# Reviewing an antibody Fv designed against TatB

An arginine on a helix of the bacterial preprotein translocase subunit TatB stands out in the surface addressed here. Its long side chain offers both a positive tip to pair with and a greasy stem to pack against. The binder is an antibody Fv, with VH and VL each numbered sequentially along its own chain. All structures and outcomes here are computed, and none has been checked by experiment.

Target: MVTIDARGLSCPIPVLKTKQAVKNKEKDLEIISDNNASMENILKYLRAEGYNFAVTEVEDDYIIKAKG

Starting Fv: VH: QVQLVQSGSELKKPGASVKVSCKASEYTFTSYGINWVKQAPGQGFEWMGWINRRTGKPTYAQGFTGRFVFSLDTSVSTAYLQISSLKAEDTATYYCANEDGFGLDYWGQGTTVTVSS VL: DVVMTQTPPSLPVNPGEPASISCRSSQSNSKNIRYIFIHWYLQKPGQSPQLLIYKVSNRDSGVPDRFSGSGSGTDFTLKISWVEAEDVGVYFCSQTYGLFETFGGGTKLEIK

Predicted complex (target, then binder):
């Protein structure tokens, strides 16, 4: 499983890091986001690539667990 | 604008098969995938699943993992729903719907499949 | 399994009056927030469904501003500020969760 900490990163870097992991054929991803807009863009990309996912909110962060 | 045109309605006997087509006008530019939705007479919608345009991988809802097969022919921008071993309970209107990420933004006109003895 | 419970099943309303339709998600994990994208559709008589509201509150292109969506957590609402004759039909909520989707049971809106 690959963990991508996208907190404090501005658009579009969180999605680009996710794209790179998908292009590297990583099947199990964890992405940490600190804002709703970035999280939603990541989810849109993951769905387009056929990854299933679940999101949990921990304190002020979103934890995205995705499986390709 | 995405337009989805489905094949014509069909009358079938139990045990037969049917293949419904769904042709997209702009499939390759704006679509994430094609969803299939069942609406039995006088009933609401059942989401059957979808086929991912980029990967060609189908996802089936619970209850649609057996006799139902989604496929995609990207060379003609067409998605297919095949139902084998038809039962009376398969009588319904079947819709294809385009997905742009978070919603079913464009729907086909529907294909009514009637299964009767 | 996630279930969408939609109420009411039938909604007769006078023209010019407001209308409200509710959907509740049966989320199974109360300790974690599962992100749910709620959409609203209208199927007018004899027509295919059309998207009205996506991601809880965003109106699709061409949808009048008298339609609004709201809600959070497990409870979501579609409101029509004033009903017009063209609004008759069956309204459906849906939620997307990961690669899956679930529809509510529908609400038939009729003019009294």

That arginine, R47, starts out in a salt bridge with VH E99, with VH W50 and VL L99 packed against it. VH F102 covers target L43 and K44, VL K55 pairs with target E40, and VH R54 with target E49. Other VL residues reach the target's strands around N52 and V55. Each mutant is built on the reference, the best design so far, and compared with it.

## VH D100L/F102L and VL G98N

This mutant scores far below the reference, with no reliable docking. VH F102L shrinks the cover over target L43 and K44, and VH D100L removes a negative charge near K44. VL G98N adds a side chain where the backbone hydrogen-bonds to R47. Any of these could be responsible.

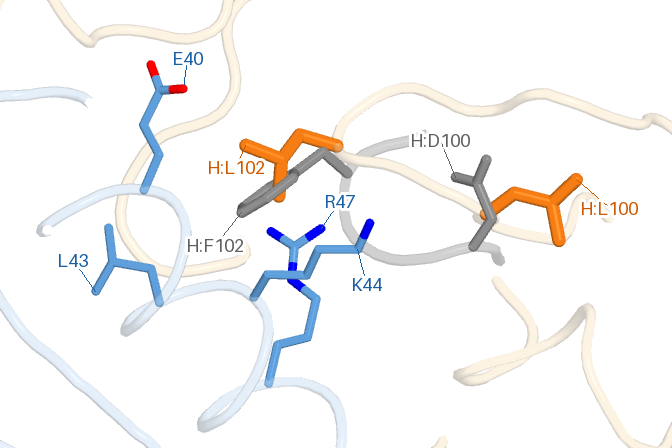
VH F102L and D100L near target E40, L43, K44 and R47, with old side chains gray, new ones orange and target residues blue. Only one of the repeated predictions is pictured each time, with dashes for its possible hydrogen bonds; the text follows the consensus of the predictions, so the two can differ.

## VL Y35G/L99F

The pair also falls far below the reference, and its placement is uncertain. VL Y35 hydrogen-bonds to target N36 and packs against M39 and V55, which glycine cannot do. VL L99 nestles against R47, G50, Y51 and N52, where a rigid ring may fit poorly.

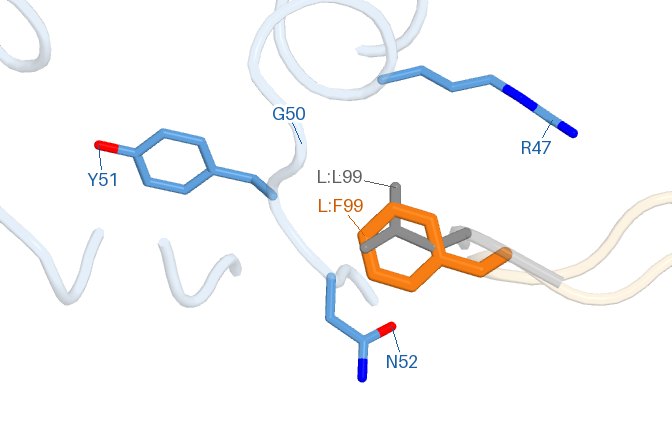
VL L99F beside target R47, G50, Y51 and N52.

## VH G33L and VL G98S/F100Y

These mutations score far above the reference, and the mutant takes its place. VH L33 packs against target R47 and A48, where glycine made no lasting contact. VL S98 keeps the backbone hydrogen bond to R47 and adds bonds to N52 and the backbone of F53, as suits a small hydroxyl beside a strand. VL Y100 stays peripheral, so the other changes are the likelier contributors.

Elsewhere, VH D100 gains a salt bridge to target K44. VH Y32 and R54 stop packing against K44 and E49 respectively, and VL L99 loses its backbone bond to N52.

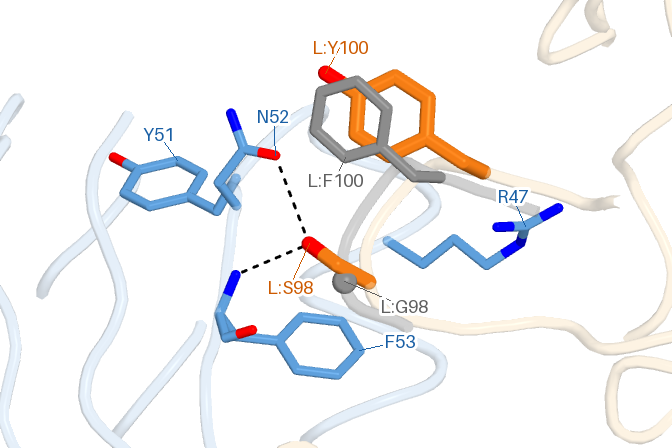
VL G98S and F100Y with target R47, Y51, N52 and F53.

## VL S98M/L99F

The double mutant scores far below the new reference, and no dependable pose emerges. Methionine lacks the hydroxyl that serine offers target N52 and F53, while phenylalanine enlarges its neighbor. Added bulk may crowd this part of CDR-L3.

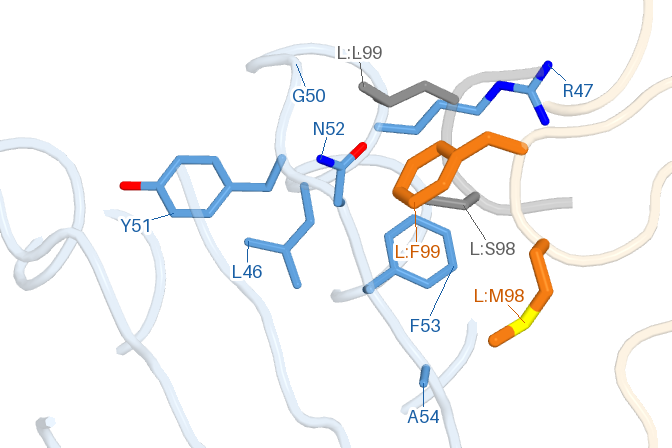
VL S98M and L99F against the target stretch from L46 to A54.

## VH E99D/F102L and VL I33L

The result is far below the reference, without a settled binding mode. Aspartate keeps the charge of VH E99 but may be too short to reach target R47. VH F102L takes away the ring lying across L43, K44 and R47. VL I33 only grazes V55 and T56, making it a less likely cause.

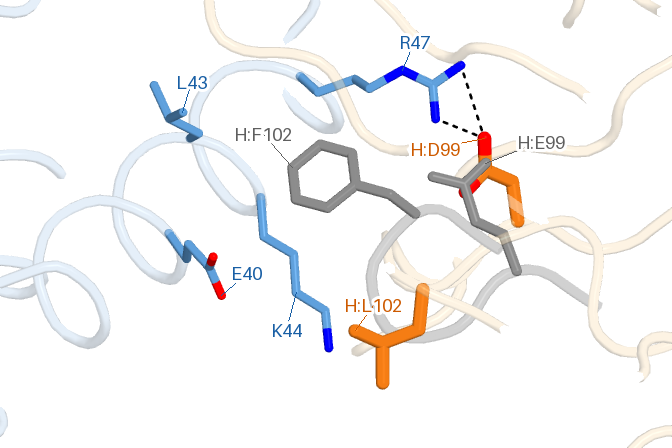
VH E99D and F102L near target E40, L43, K44 and R47.

## VL I33F/Y35N/L99A

Together these score far below the reference and leave the docking unresolved. VL Y35N removes a ring from target M39, L43 and V55, and L99A strips most of the side chain lying against R47 and G50 to N52. A larger residue at the marginal VL position 33 does not make up for them.

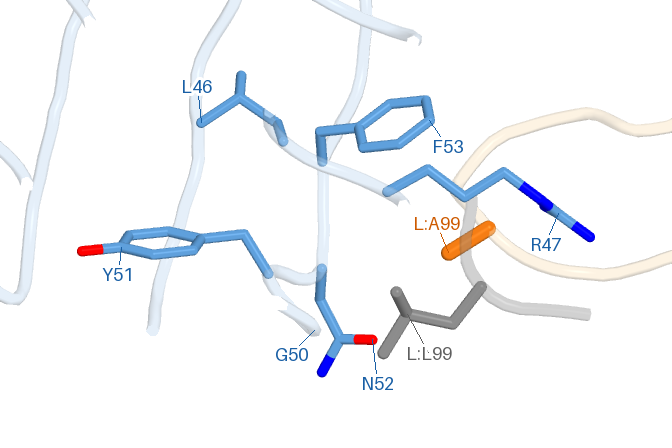
VL L99A beside target L46, R47 and G50 to F53.

## VH R54E/E99K and VL K55R/S98T

This combination scores below the reference, and the Fv docks differently. The VH mutations reverse the charges that paired with target E49 and R47, plausibly repelling the original site. VH K99 now pairs with target D5, and VH E54 brushes S10. VL R55 leaves E40 for T3, while VL T98 merely skims R7 and E59, so neither is tested in its original setting.

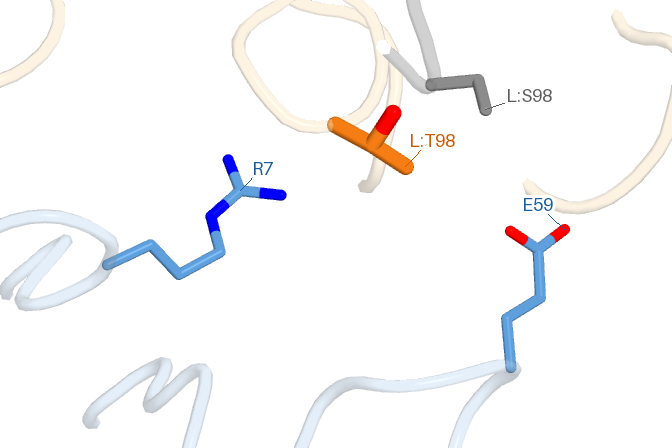
VL S98T with target R7 and E59, the reference superposed on the mutant.

## VH L33Q/N52F

The mutant lands far below the reference and cannot be placed reliably. Glutamine puts a polar group where VH L33 packs against target R47 and A48. Phenylalanine cannot supply the hydrogen bond from VH N52 to the A48 backbone. Both plausibly mismatch this end of the helix.

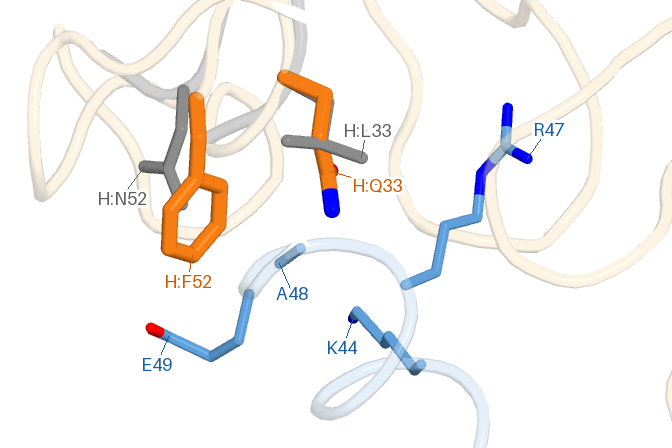
VH L33Q and N52F superposed on the reference pose, near target K44, R47, A48 and E49.

## VH W50D/F102T

These substitutions score far below the reference, again with uncertain docking. VH W50 covers target R47 and A48, and VH F102 covers L43, K44 and R47. Small polar replacements probably leave the helix poorly packed, even with an aspartate that might attract the arginine.

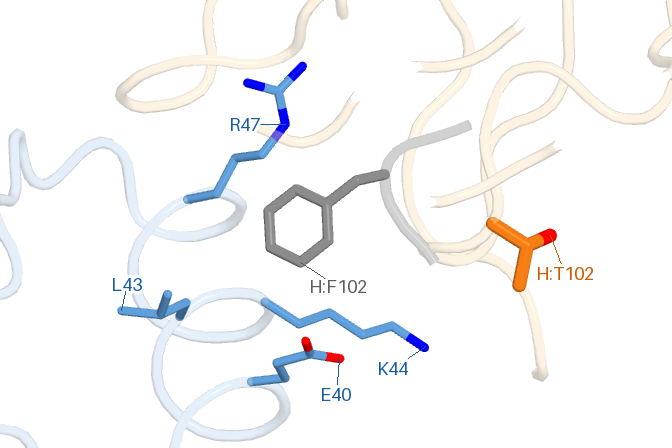
VH F102T superposed on the reference pose, near target E40, L43, K44 and R47.

## VH D100T and VL S98G

This pair scores far below the reference and yields no trustworthy complex. It removes the carboxylate paired with target K44 and the hydroxyl facing N52 and F53. The starting Fv docks with glycine at VL 98, so that residue alone need not prevent docking.

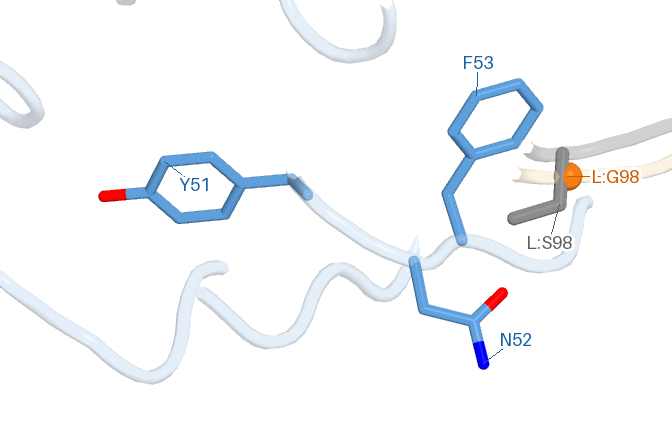
VL S98G beside target Y51, N52 and F53.

## VH F102P and VL T96L/S98G/Y100W

The score drops far below the reference, with no clear pose. Proline removes the VH F102 ring from the target helix and constrains CDR-H3. The serine hydroxyl disappears too, while VL positions 96 and 100 grow at the fringe of R47. Their effects cannot be separated.

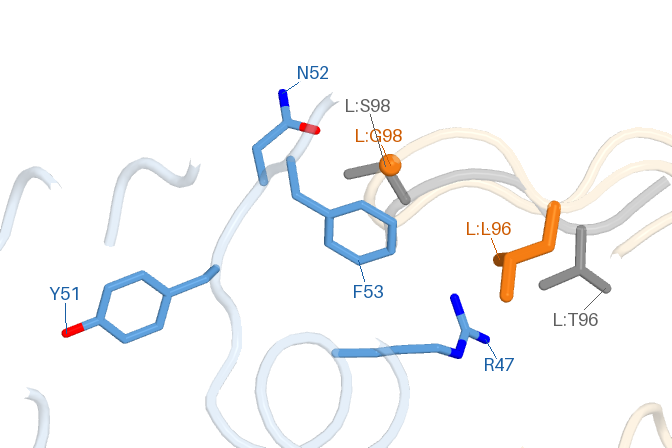
VL T96L and S98G with target R47, Y51, N52 and F53.

## VL T96V/Y100I

This mutant scores level with the reference and is not kept. Both positions only brush target R47 before and after, which may explain their tolerance. VH K57 gains a hydrogen bond to the E49 backbone, while VH L33 loses its packing on R47 and VL F37 its packing on E40 and L43.

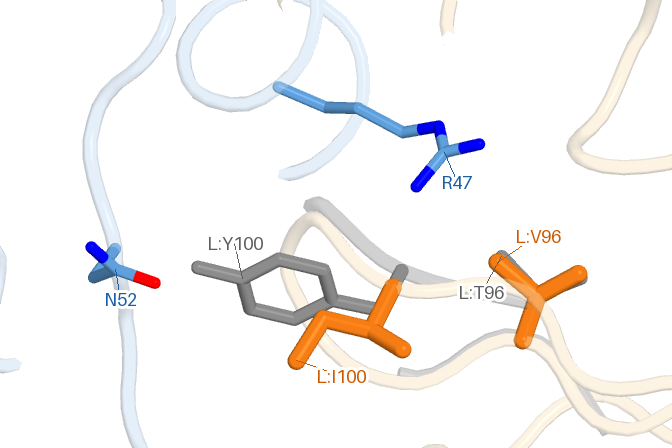
VL T96V and Y100I near target R47 and N52.

## VH F102Y and VL R34M

The two mutations score below the reference. VH Y102 fails to hold the phenylalanine's contacts with target L43, K44 and R47, and the salt bridge from VH D100 to K44 disappears. New packing by VL M34 on E57 and VL T96 on R47 apparently does not compensate.

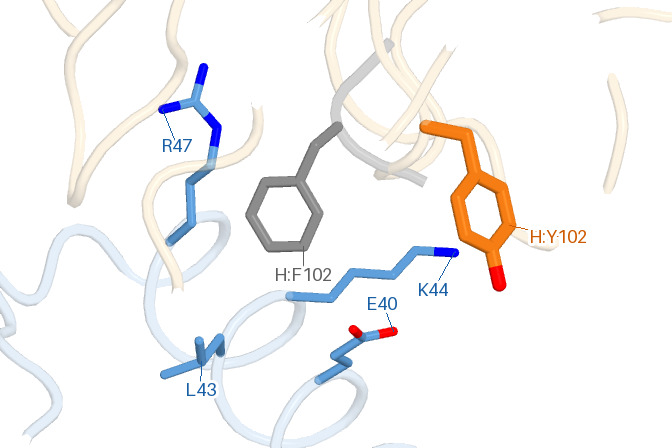
VH F102Y beside target E40, L43, K44 and R47.

## VH G101D and VL E101T

This mutant scores above the reference and is carried forward. VH D101, replacing a glycine with no stable contact, takes over the salt bridge to target K44 from VH D100, despite lying near the like-charged E40. VL T101 touches R47 only lightly. Better placement of the acid may help, but the VL change could also contribute.

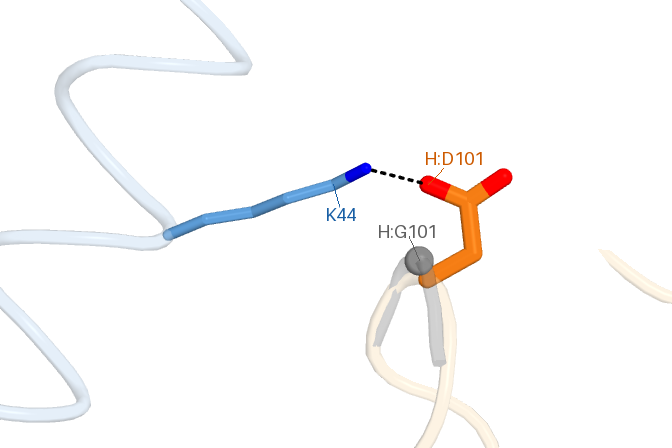
VH G101D with target K44.

## VH F102Y and VL I33L/Y100N

The score is essentially unchanged, so the reference stays. Here VH Y102 keeps the packing on target L43, K44 and R47 and hydrogen-bonds to the E40 and K44 backbone. Tyrosine can therefore fit, depending on its surroundings. VL L33 loses a faint contact with V55, and VL N100 remains marginal.

CDR-L1 gains contacts with target N36, E57 and Y62. These may be offset by lost packing of VH L33 on R47, VH W50 on A48 and VL F37 on L43.

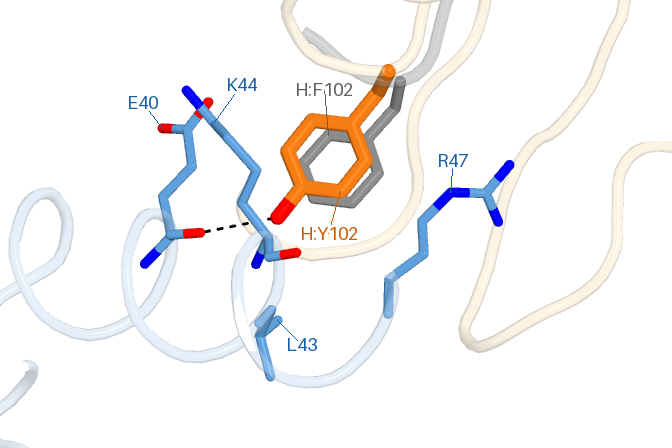
VH F102Y near target E40, L43, K44 and R47.

## VH T28I/K57I/P58R and VL N32S

This set scores above the reference and replaces it. VH I57 packs against target E49, which the lysine only grazed, and VL S32 comes lightly against V55 and T56. VH positions 28 and 58 make no sustained contact before or after. The isoleucine's packing is the most visible gain, though the contacts may not tell the whole story.

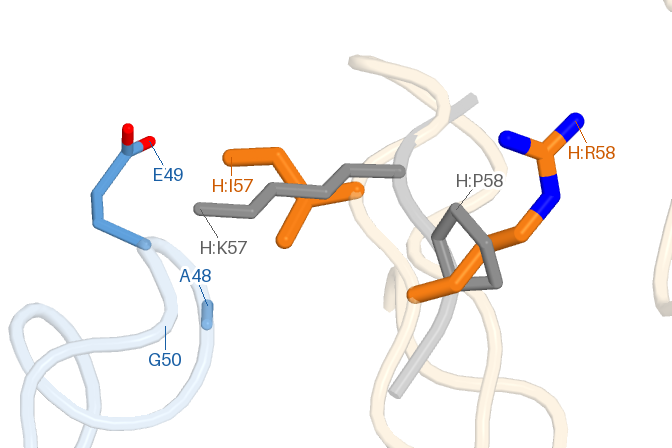
VH K57I and P58R near target A48, E49 and G50.

## VH I57Y and VL S98R/L99I

The mutant scores far below the reference. VH Y57 packs against target G50 instead of E49. VL R98 retains the bonds to R47 and F53 but only packs against N52. VL I99 loses the leucine's close packing and its backbone bond to R47, suggesting that shape matters as well as hydrophobicity. VL F37 also leaves L43, although VH D100 regains its salt bridge to K44.

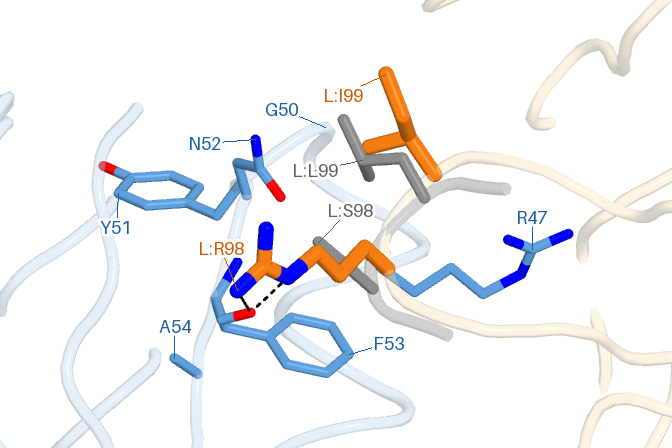
VL S98R and L99I with target R47 and G50 to A54.

## VH E99I and VL S32L

This pair comes in far below the reference, without a credible pose. Isoleucine cannot form the salt bridge from VH E99 to target R47, the likelier cause. The larger VL L32 might also crowd V55 and T56.

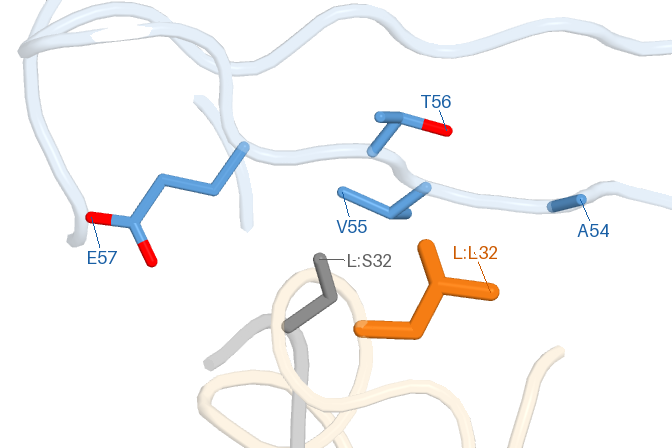
VL S32L superposed on the reference pose, near target A54, V55, T56 and E57.

## The resulting design

The best design carries VH T28I/G33L/K57I/P58R/G101D and VL N32S/G98S/F100Y/E101T. It scores far above the starting Fv, with a confidently predicted interface.

Final Fv: VH: QVQLVQSGSELKKPGASVKVSCKASEYIFTSYLINWVKQAPGQGFEWMGWINRRTGIRTYAQGFTGRFVFSLDTSVSTAYLQISSLKAEDTATYYCANEDDFGLDYWGQGTTVTVSS VL: DVVMTQTPPSLPVNPGEPASISCRSSQSNSKSIRYIFIHWYLQKPGQSPQLLIYKVSNRDSGVPDRFSGSGSGTDFTLKISWVEAEDVGVYFCSQTYSLYTTFGGGTKLEIK

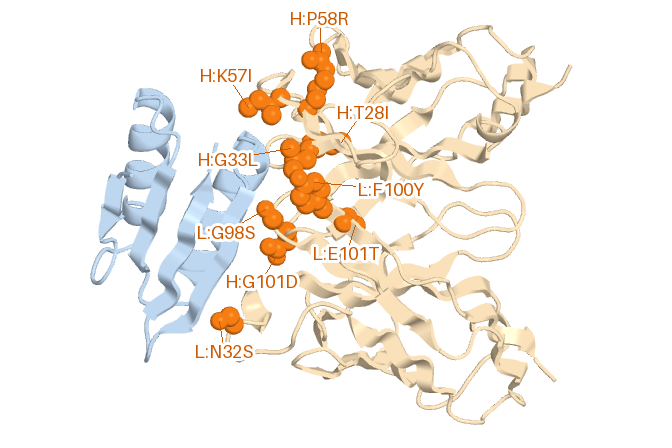
The whole final complex, with the target pale blue, the binder pale orange and side chains that differ from the start as orange spheres.

## What the predictions favor against TatB

The predictions favor enclosing target R47, with glutamate at VH 99 for its charge and VH L33, VH W50 and VL L99 packed around it. An aromatic ring at VH 102 covers L43 and K44, with phenylalanine more consistent than tyrosine. At the strand, a small hydroxyl at VL 98 suits N52 and F53, while VL Y35 covers V55.

Around this core, the best model pairs VH D101 with target K44, VL K55 with E40 and VL R34 with E57. VH N52 bonds to the A48 backbone, VH I57 packs on E49, and VL F37 on E40 and L43. VL 96 and 100 look more tolerant of change.

Avoid shortening, removing or reversing the acid at VH 99, dropping the rings at VH 50, VH 102 or VL 35, enlarging VL S98, and replacing VL L99. Every mutant combines several mutations, so these preferences are inferred from patterns, and any gain in affinity remains a prediction.